# Editing a nanobody against a DUF6966 domain-containing protein

The target is a DUF6966 domain-containing protein from Gammaproteobacteria.

Target sequence: MKTLIQLLMTCEALLRSVGETFWADKIQAVLKRGGNSLDLYLLEEILSWYGGMGSFNDLMISEYNDHLVEGKDEEKLNNDLNRLRNEIYQEAVRLKRA

Starting nanobody, numbered sequentially along the chain: QVQLQESGGGLVQAGGSLRLSCKASGIILEDYVNTWYRQAPGKERELVALIYDEVTKYTVDSVKGRFTISRDNVQNTVYLEMNNLKPEDTAVYYCNAYDLDGSPDYWGQGTQVTVSS

The two are predicted to dock like this:
């Protein structure tokens, strides 16, 4: 089973590789504050990323968003981002309920 | 049938080096996020390094500058090069292949690394 920490680290690496530093830095901050585990406060912070316009949920990897996509498959990157973002949400909800 | 097989572990003195290998069959590692984990006696399994693609890699702070993850797509093998080893690096090291399409991830059986002081 994938862990929330594995999902977050994968997502940070992907976003940083395409120059999406705003969201990559937000993920990194959570990882540094949480270490090997994420408490309820950090879970609520992660969940706060999902909602409204301009949220993490609206992020798209695109040359039009100044992302570094030269030589990369934008469709695959966005499919991977969509999967990661959904799994991060689901796992954060699961852990908050536990 | 999918198999991940780790090798390259062993006993080494502090300051030494080892290279771990994880050879895959039944999948193409390039299509997966490849991760090394370790588990020391009495501790939780922890992520050490991951590789999303040839230029997109992550290592945790405790091993940054000492451990390097890489992948050889021709040999379908992922590596963890470990330098300047310390007794606290003693653990069983596990290879993991994580599929972003929602399939279950795959795990190797682990290889023991023991660093003597």

All structures and effects below are computer predictions, and nobody has measured binding.

## p.Tyr52Met/p.Gly102Ala

This mutant ranks about level with the starting nanobody, which remains the current lead. In CDR2, Tyr52 lies against target Leu14 and Asp80 and hydrogen-bonds to the latter. Methionine gives that up and rests on target Thr10, while binder Val60 picks up target Met9, so the gains may offset the losses. CDR3 position 102 only grazes the target either way.

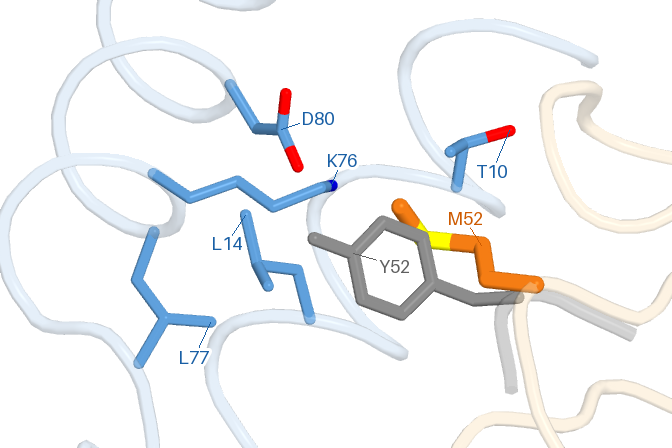
p.Tyr52Met near target Thr10, Leu14 and Asp80, with the old side chain gray, the new one orange and target residues blue. Throughout, dashed lines are the polar contacts of just the one model drawn; the description keeps to bonds found in a majority of the models.

## p.Val33Ile/p.Gly102Ser

Computed binding hardly moves. Val33 in CDR1 sits against target Thr10, whereas isoleucine, despite its extra carbon, only brushes it. Ser102 finds no real partner for its hydroxyl, so neither edit adds a useful contact.

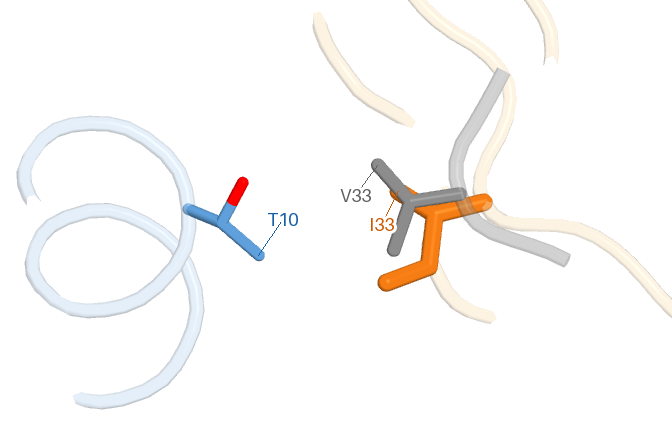
p.Val33Ile beside target Thr10.

## p.Val33Ile/p.Thr35Phe

The predicted effect is again neutral. Phenylalanine cannot make the hydrogen bond from CDR1 Thr35 to target Gln6, and both new side chains merely skim target Thr10. Binder Asn96 and Tyr98 also let go of Gln6. The contacts don't explain why these losses cost so little.

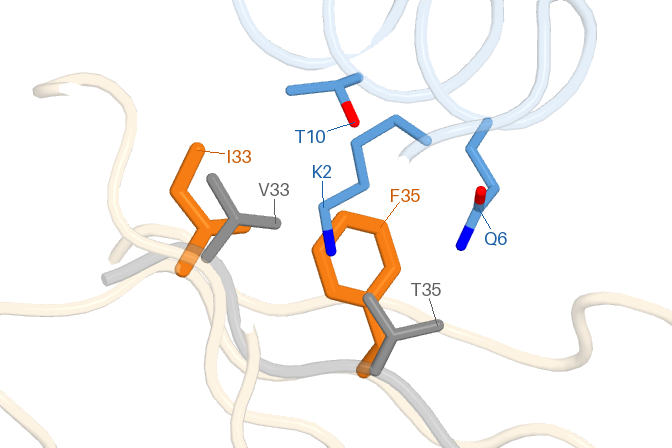
p.Val33Ile/p.Thr35Phe with target Lys2, Gln6 and Thr10.

## p.Tyr52Pro/p.Asp101Asn

This mutant ranks far worse, and the model cannot place it reliably on the target. Proline removes Tyr52's contacts with target Leu14 and Asp80 and restricts the backbone, which could distort CDR2. Asp101 in CDR3 has only a marginal contact with target Arg83 to lose. I suspect the proline, but the edits aren't separated.

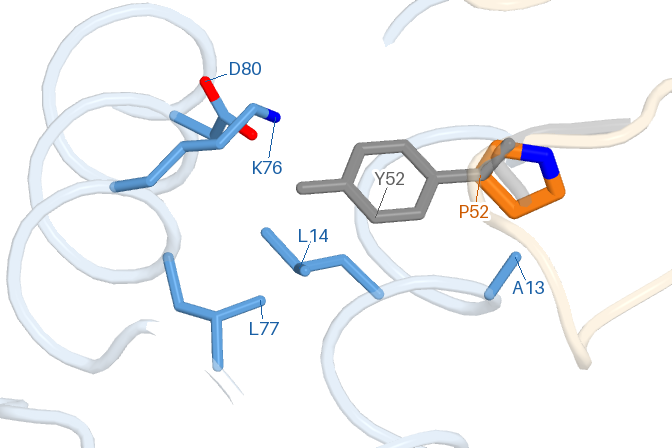
p.Tyr52Pro with target Leu14, Lys76 and Asp80.

## p.Val55Tyr/p.Asp105Gly

The modelled interaction gets stronger, and this mutant becomes the current lead. At CDR2 position 55, valine just reaches target Lys72, a loop residue, and tyrosine lightly touches both Lys72 and Ser17. In CDR3, glycine drops Asp105's hydrogen bond to the backbone of target Met1, and binder Tyr98 leaves target Lys2. The larger ring may help, but these contacts don't readily account for the gain.

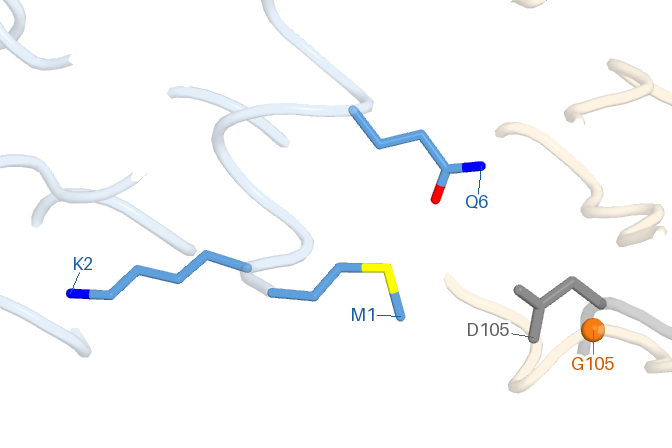
p.Asp105Gly near target Met1, Lys2 and Gln6.

## p.Asp101Arg/p.Gly102Thr

Computed binding goes down relative to the current lead. Asp101 sits at the edge of the interface, near target Arg83 and Glu87. Arginine brings a positive charge toward Arg83, which is plausibly unfavorable, and Thr102 loses glycine's faint contact with Glu87. Either edit could be responsible.

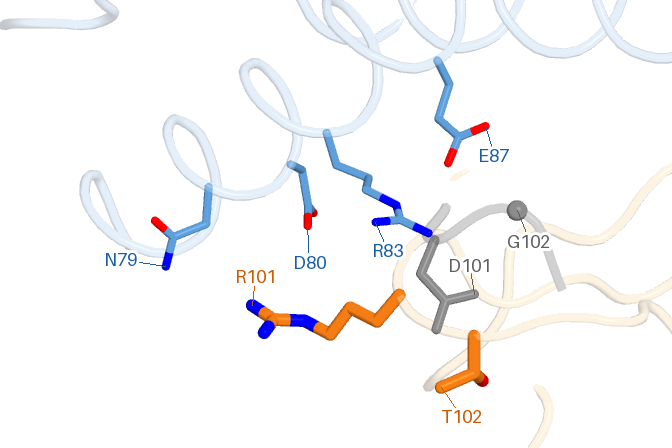
p.Asp101Arg/p.Gly102Thr near target Arg83 and Glu87.

## p.Thr56Met/p.Tyr58Trp

This is expected to be a much weaker binder, with no dependable docked structure. In the current lead, both CDR2 residues fit against the target's helical surface: Thr56 on Ala13 and Leu14, and Tyr58 on Met9, Glu12 and Leu31. Both replacements are larger, so crowding is a reasonable guess.

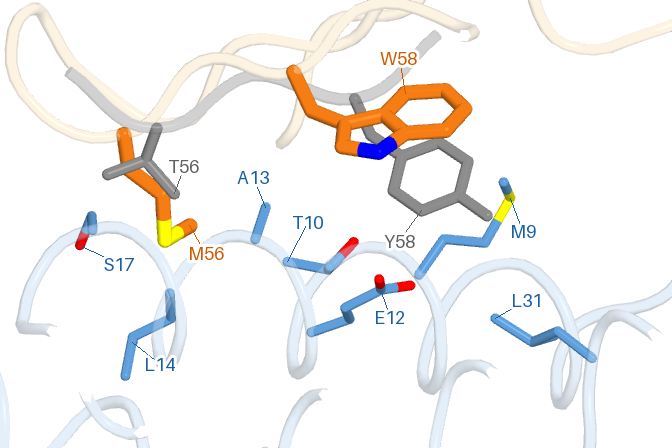
p.Thr56Met/p.Tyr58Trp with target Met9, Glu12, Ala13, Leu14 and Leu31.

## p.Asp99Thr

The predicted effect is negative. Asp99 in CDR3 forms a salt bridge with target Arg83, while threonine, neutral and branched close to the backbone, keeps no lasting target contact. Since this is a single edit, it suggests that position 99 should stay engaged with Arg83.

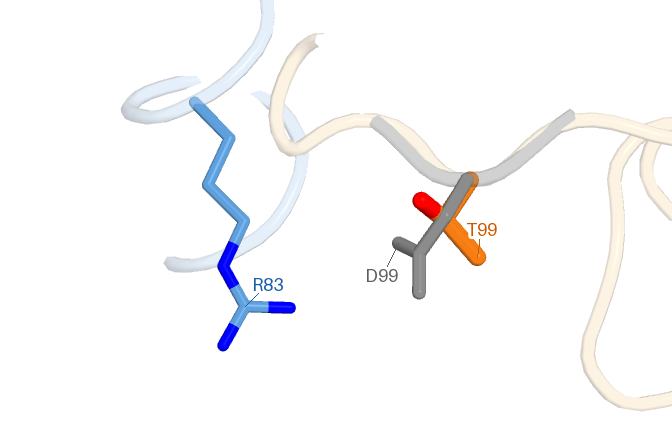
p.Asp99Thr beside target Arg83.

## p.Tyr98Leu

This mutant ranks better and takes over as the current lead. Tyr98 in CDR3 lies on target Gln6 and Leu7 and hydrogen-bonds to Thr10. Leucine keeps the packing without the hydrogen bond, and framework Tyr37 now meets target Lys2. Elsewhere, binder Tyr52 loses its hydrogen bond to target Lys76, Tyr58 leaves target Glu12, and Leu100 leaves target Asp80. A smaller nonpolar side chain may simply seat more comfortably against this helix.

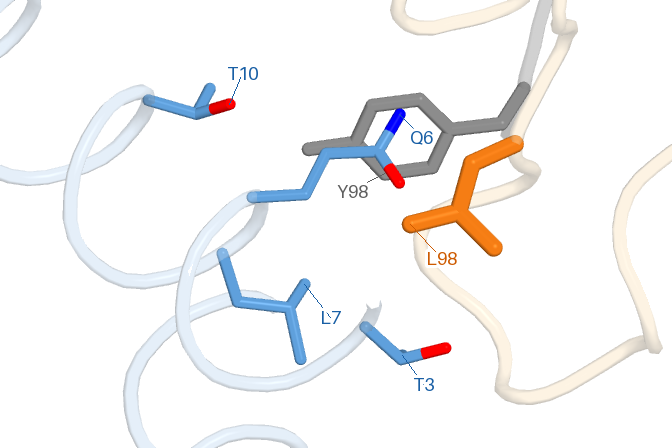
p.Tyr98Leu against target Gln6, Leu7 and Thr10.

## p.Tyr55Gly/p.Asp101Arg

Computed binding drops sharply, and the binder's placement becomes uncertain. In the current lead, Tyr55 leans on target Lys72 and Asp101 makes a salt bridge with target Arg83. Glycine removes the ring, and arginine would turn that attraction into repulsion. Arg101 has now appeared in two poorer mutants, though never alone.

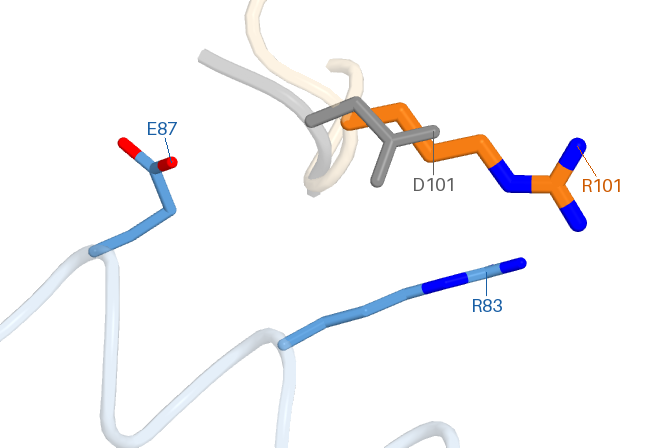
p.Asp101Arg near target Arg83 and Glu87, with the mutant laid onto the earlier design's pose.

## p.Tyr55Arg/p.Lys57Arg

The modelled interaction gets much weaker. Where tyrosine lies against target Lys72, Arg55 puts one positive charge next to another. CDR2 position 57 only skims target Ala13 before and after, so repulsion at 55 is the likelier cause. Binder Tyr52 gains contacts with target Thr10, Leu14 and Lys76, but Tyr37 comes off target Lys2 and Leu98 off target Leu7.

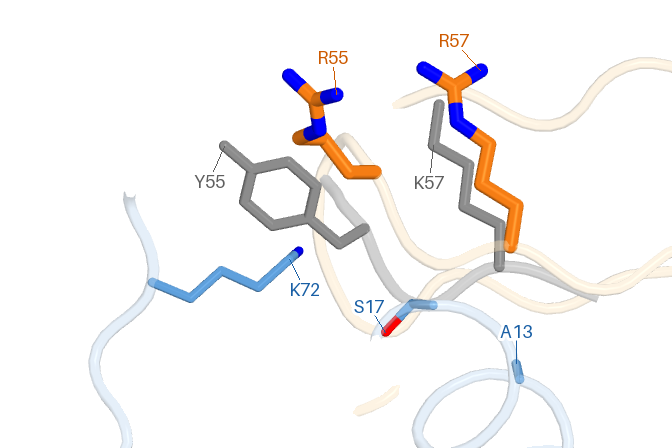
p.Tyr55Arg/p.Lys57Arg with target Ala13, Ser17 and Lys72.

## p.Leu50Phe/p.Tyr58Arg

This pair ranks far below the current lead. Leu50 in CDR2 covers target Gln6, Met9 and Thr10, and phenylalanine trades Gln6 for Ala13. Arg58 gives up tyrosine's contact with Met9 and forms a salt bridge to target Glu12, but also lands near the positive target Arg16. Binder Asn96 loses its hydrogen bond to Gln6, and Tyr37 leaves target Lys2. The new salt bridge apparently cannot pay for the altered packing and nearby repulsion.

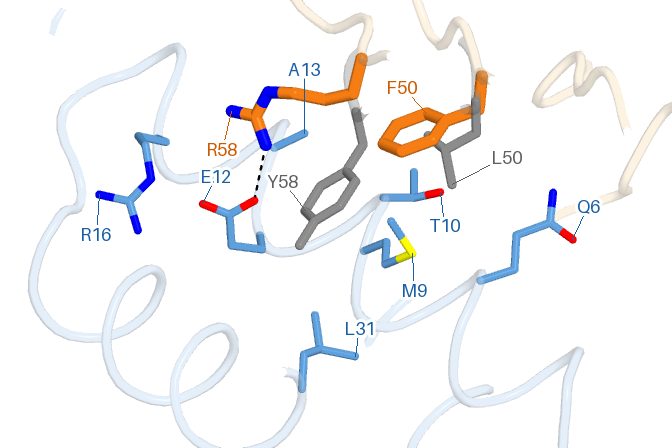
p.Leu50Phe/p.Tyr58Arg with target Gln6, Met9, Thr10, Glu12, Ala13 and Arg16.

## p.Tyr52Ser/p.Tyr58Phe

The predicted effect is strongly negative. The binder shifts on the target: Ser52 hydrogen-bonds to target Lys76 and Asp80 but lacks tyrosine's packing, and Phe58 moves from target Met9 to Ala13, Arg16 and Ser17. Binder Thr35 and Tyr37 both lose their hydrogen bonds to target Gln6. Bulk at 52 may help hold the original orientation, although the missing hydroxyl at 58 could matter too.

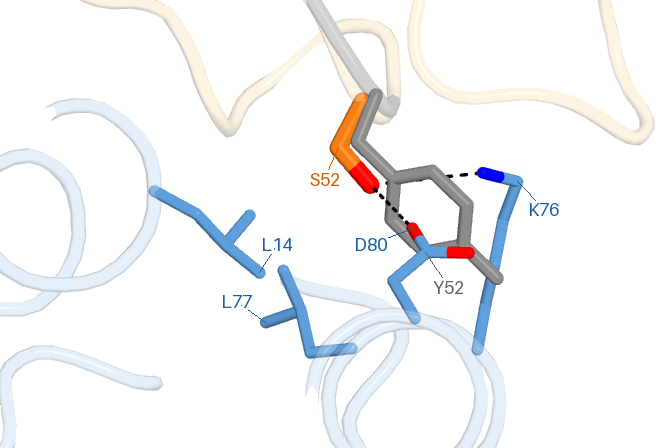
p.Tyr52Ser near target Lys76 and Asp80, with the old binder laid onto the new pose.

## p.Tyr52Leu

Computed binding goes up, making this mutant the current lead. Leucine gives up tyrosine's hydrogen bond to target Asp80, but still rests against that residue and adds target Thr10. Filling the space between these helical residues seems to matter more than hydrogen bonding. That fits the poor serine and proline mutants, while methionine, which reaches Thr10 but not Asp80, appears in a neutral one.

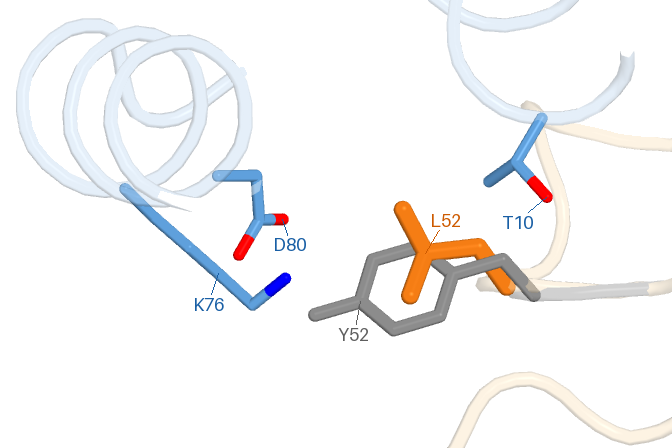
p.Tyr52Leu with target Thr10, Lys76 and Asp80.

## p.Asp99Asn/p.Gly105Asp

This mutant is expected to be a stronger binder and replaces the current lead. Asn99 exchanges the salt bridge to target Arg83 for a hydrogen bond, keeping a link that threonine loses. Position 105 returns to its original aspartate, which now forms a salt bridge with target Lys2 where glycine has no stable contact. The gain belongs to the pair, and we can't tell how it divides.

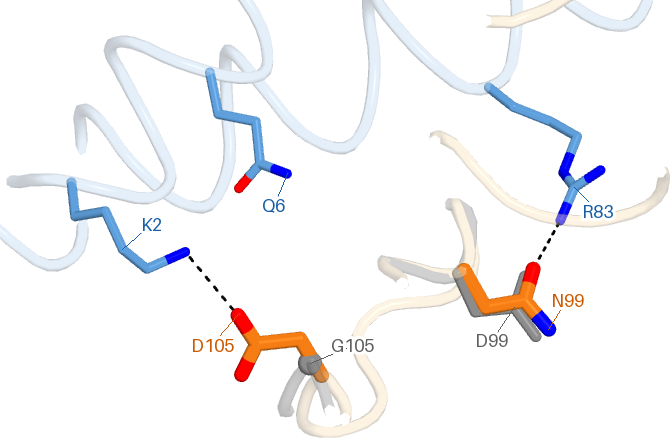
p.Asp99Asn/p.Gly105Asp with target Lys2, Gln6 and Arg83.

## p.Leu50Pro/p.Thr56Met

This mutant ranks much worse, and no trustworthy complex emerges. The edits replace Leu50, which sits on target Met9 and Thr10, and Thr56, which sits on target Ala13 and Leu14. Proline removes a backbone hydrogen-bond donor and may disrupt the strand at the start of CDR2. Methionine may be too long, but both mutants containing it carry another suspect edit.

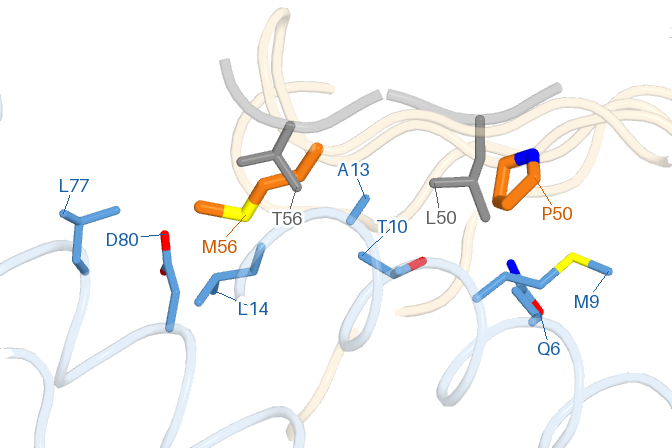
p.Leu50Pro/p.Thr56Met with target Met9, Thr10, Ala13 and Leu14.

## The final design and what the target wants

The best design overall carries p.Tyr52Leu/p.Val55Tyr/p.Tyr98Leu/p.Asp99Asn, with Asp105 restored. It ranks far better than the start, and its interface is predicted with confidence.

Final sequence: QVQLQESGGGLVQAGGSLRLSCKASGIILEDYVNTWYRQAPGKERELVALILDEYTKYTVDSVKGRFTISRDNVQNTVYLEMNNLKPEDTAVYYCNALNLDGSPDYWGQGTQVTVSS

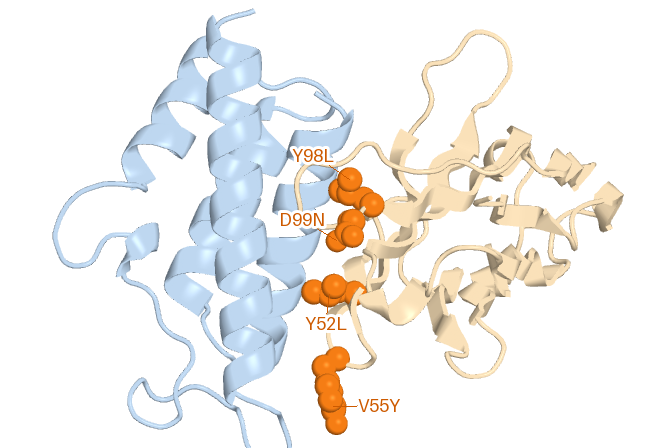
The whole final complex, with the target pale blue, the binder pale orange and the side chains that differ from the start as orange spheres.

The predictions favor medium-sized nonpolar side chains against the target's helices. The clearest evidence is for Leu98, on target Gln6 and Leu7, and Leu52, on target Thr10 and Asp80, since each improves the ranking alone despite giving up a hydrogen bond. Binder Val33, Leu47, Leu50, Thr56 and Tyr58 complete the cover from target Gln6 to Leu14. Binder Thr35, Tyr37 and Asn96 hydrogen-bond to Gln6, though a mutant without Thr35 holds its rank.

Around that core, the favored design gives the target's basic residues aromatic, polar or acidic partners. Tyr55 meets target Lys72, Asn99 hydrogen-bonds to target Arg83, and Asp105 pairs with target Lys2, which Tyr37 and Trp107 also touch. The backbones of binder Leu100 and Gly102 hydrogen-bond to target Arg83 and Glu87, respectively.

The predictions argue against threonine at 99. Less firmly, because these edits come in pairs, they argue against arginine at 55, 58 or 101 near the target's positive charges, proline at 50 or 52, very small residues at 52 or 55, and extra bulk at 50, 56 or 58.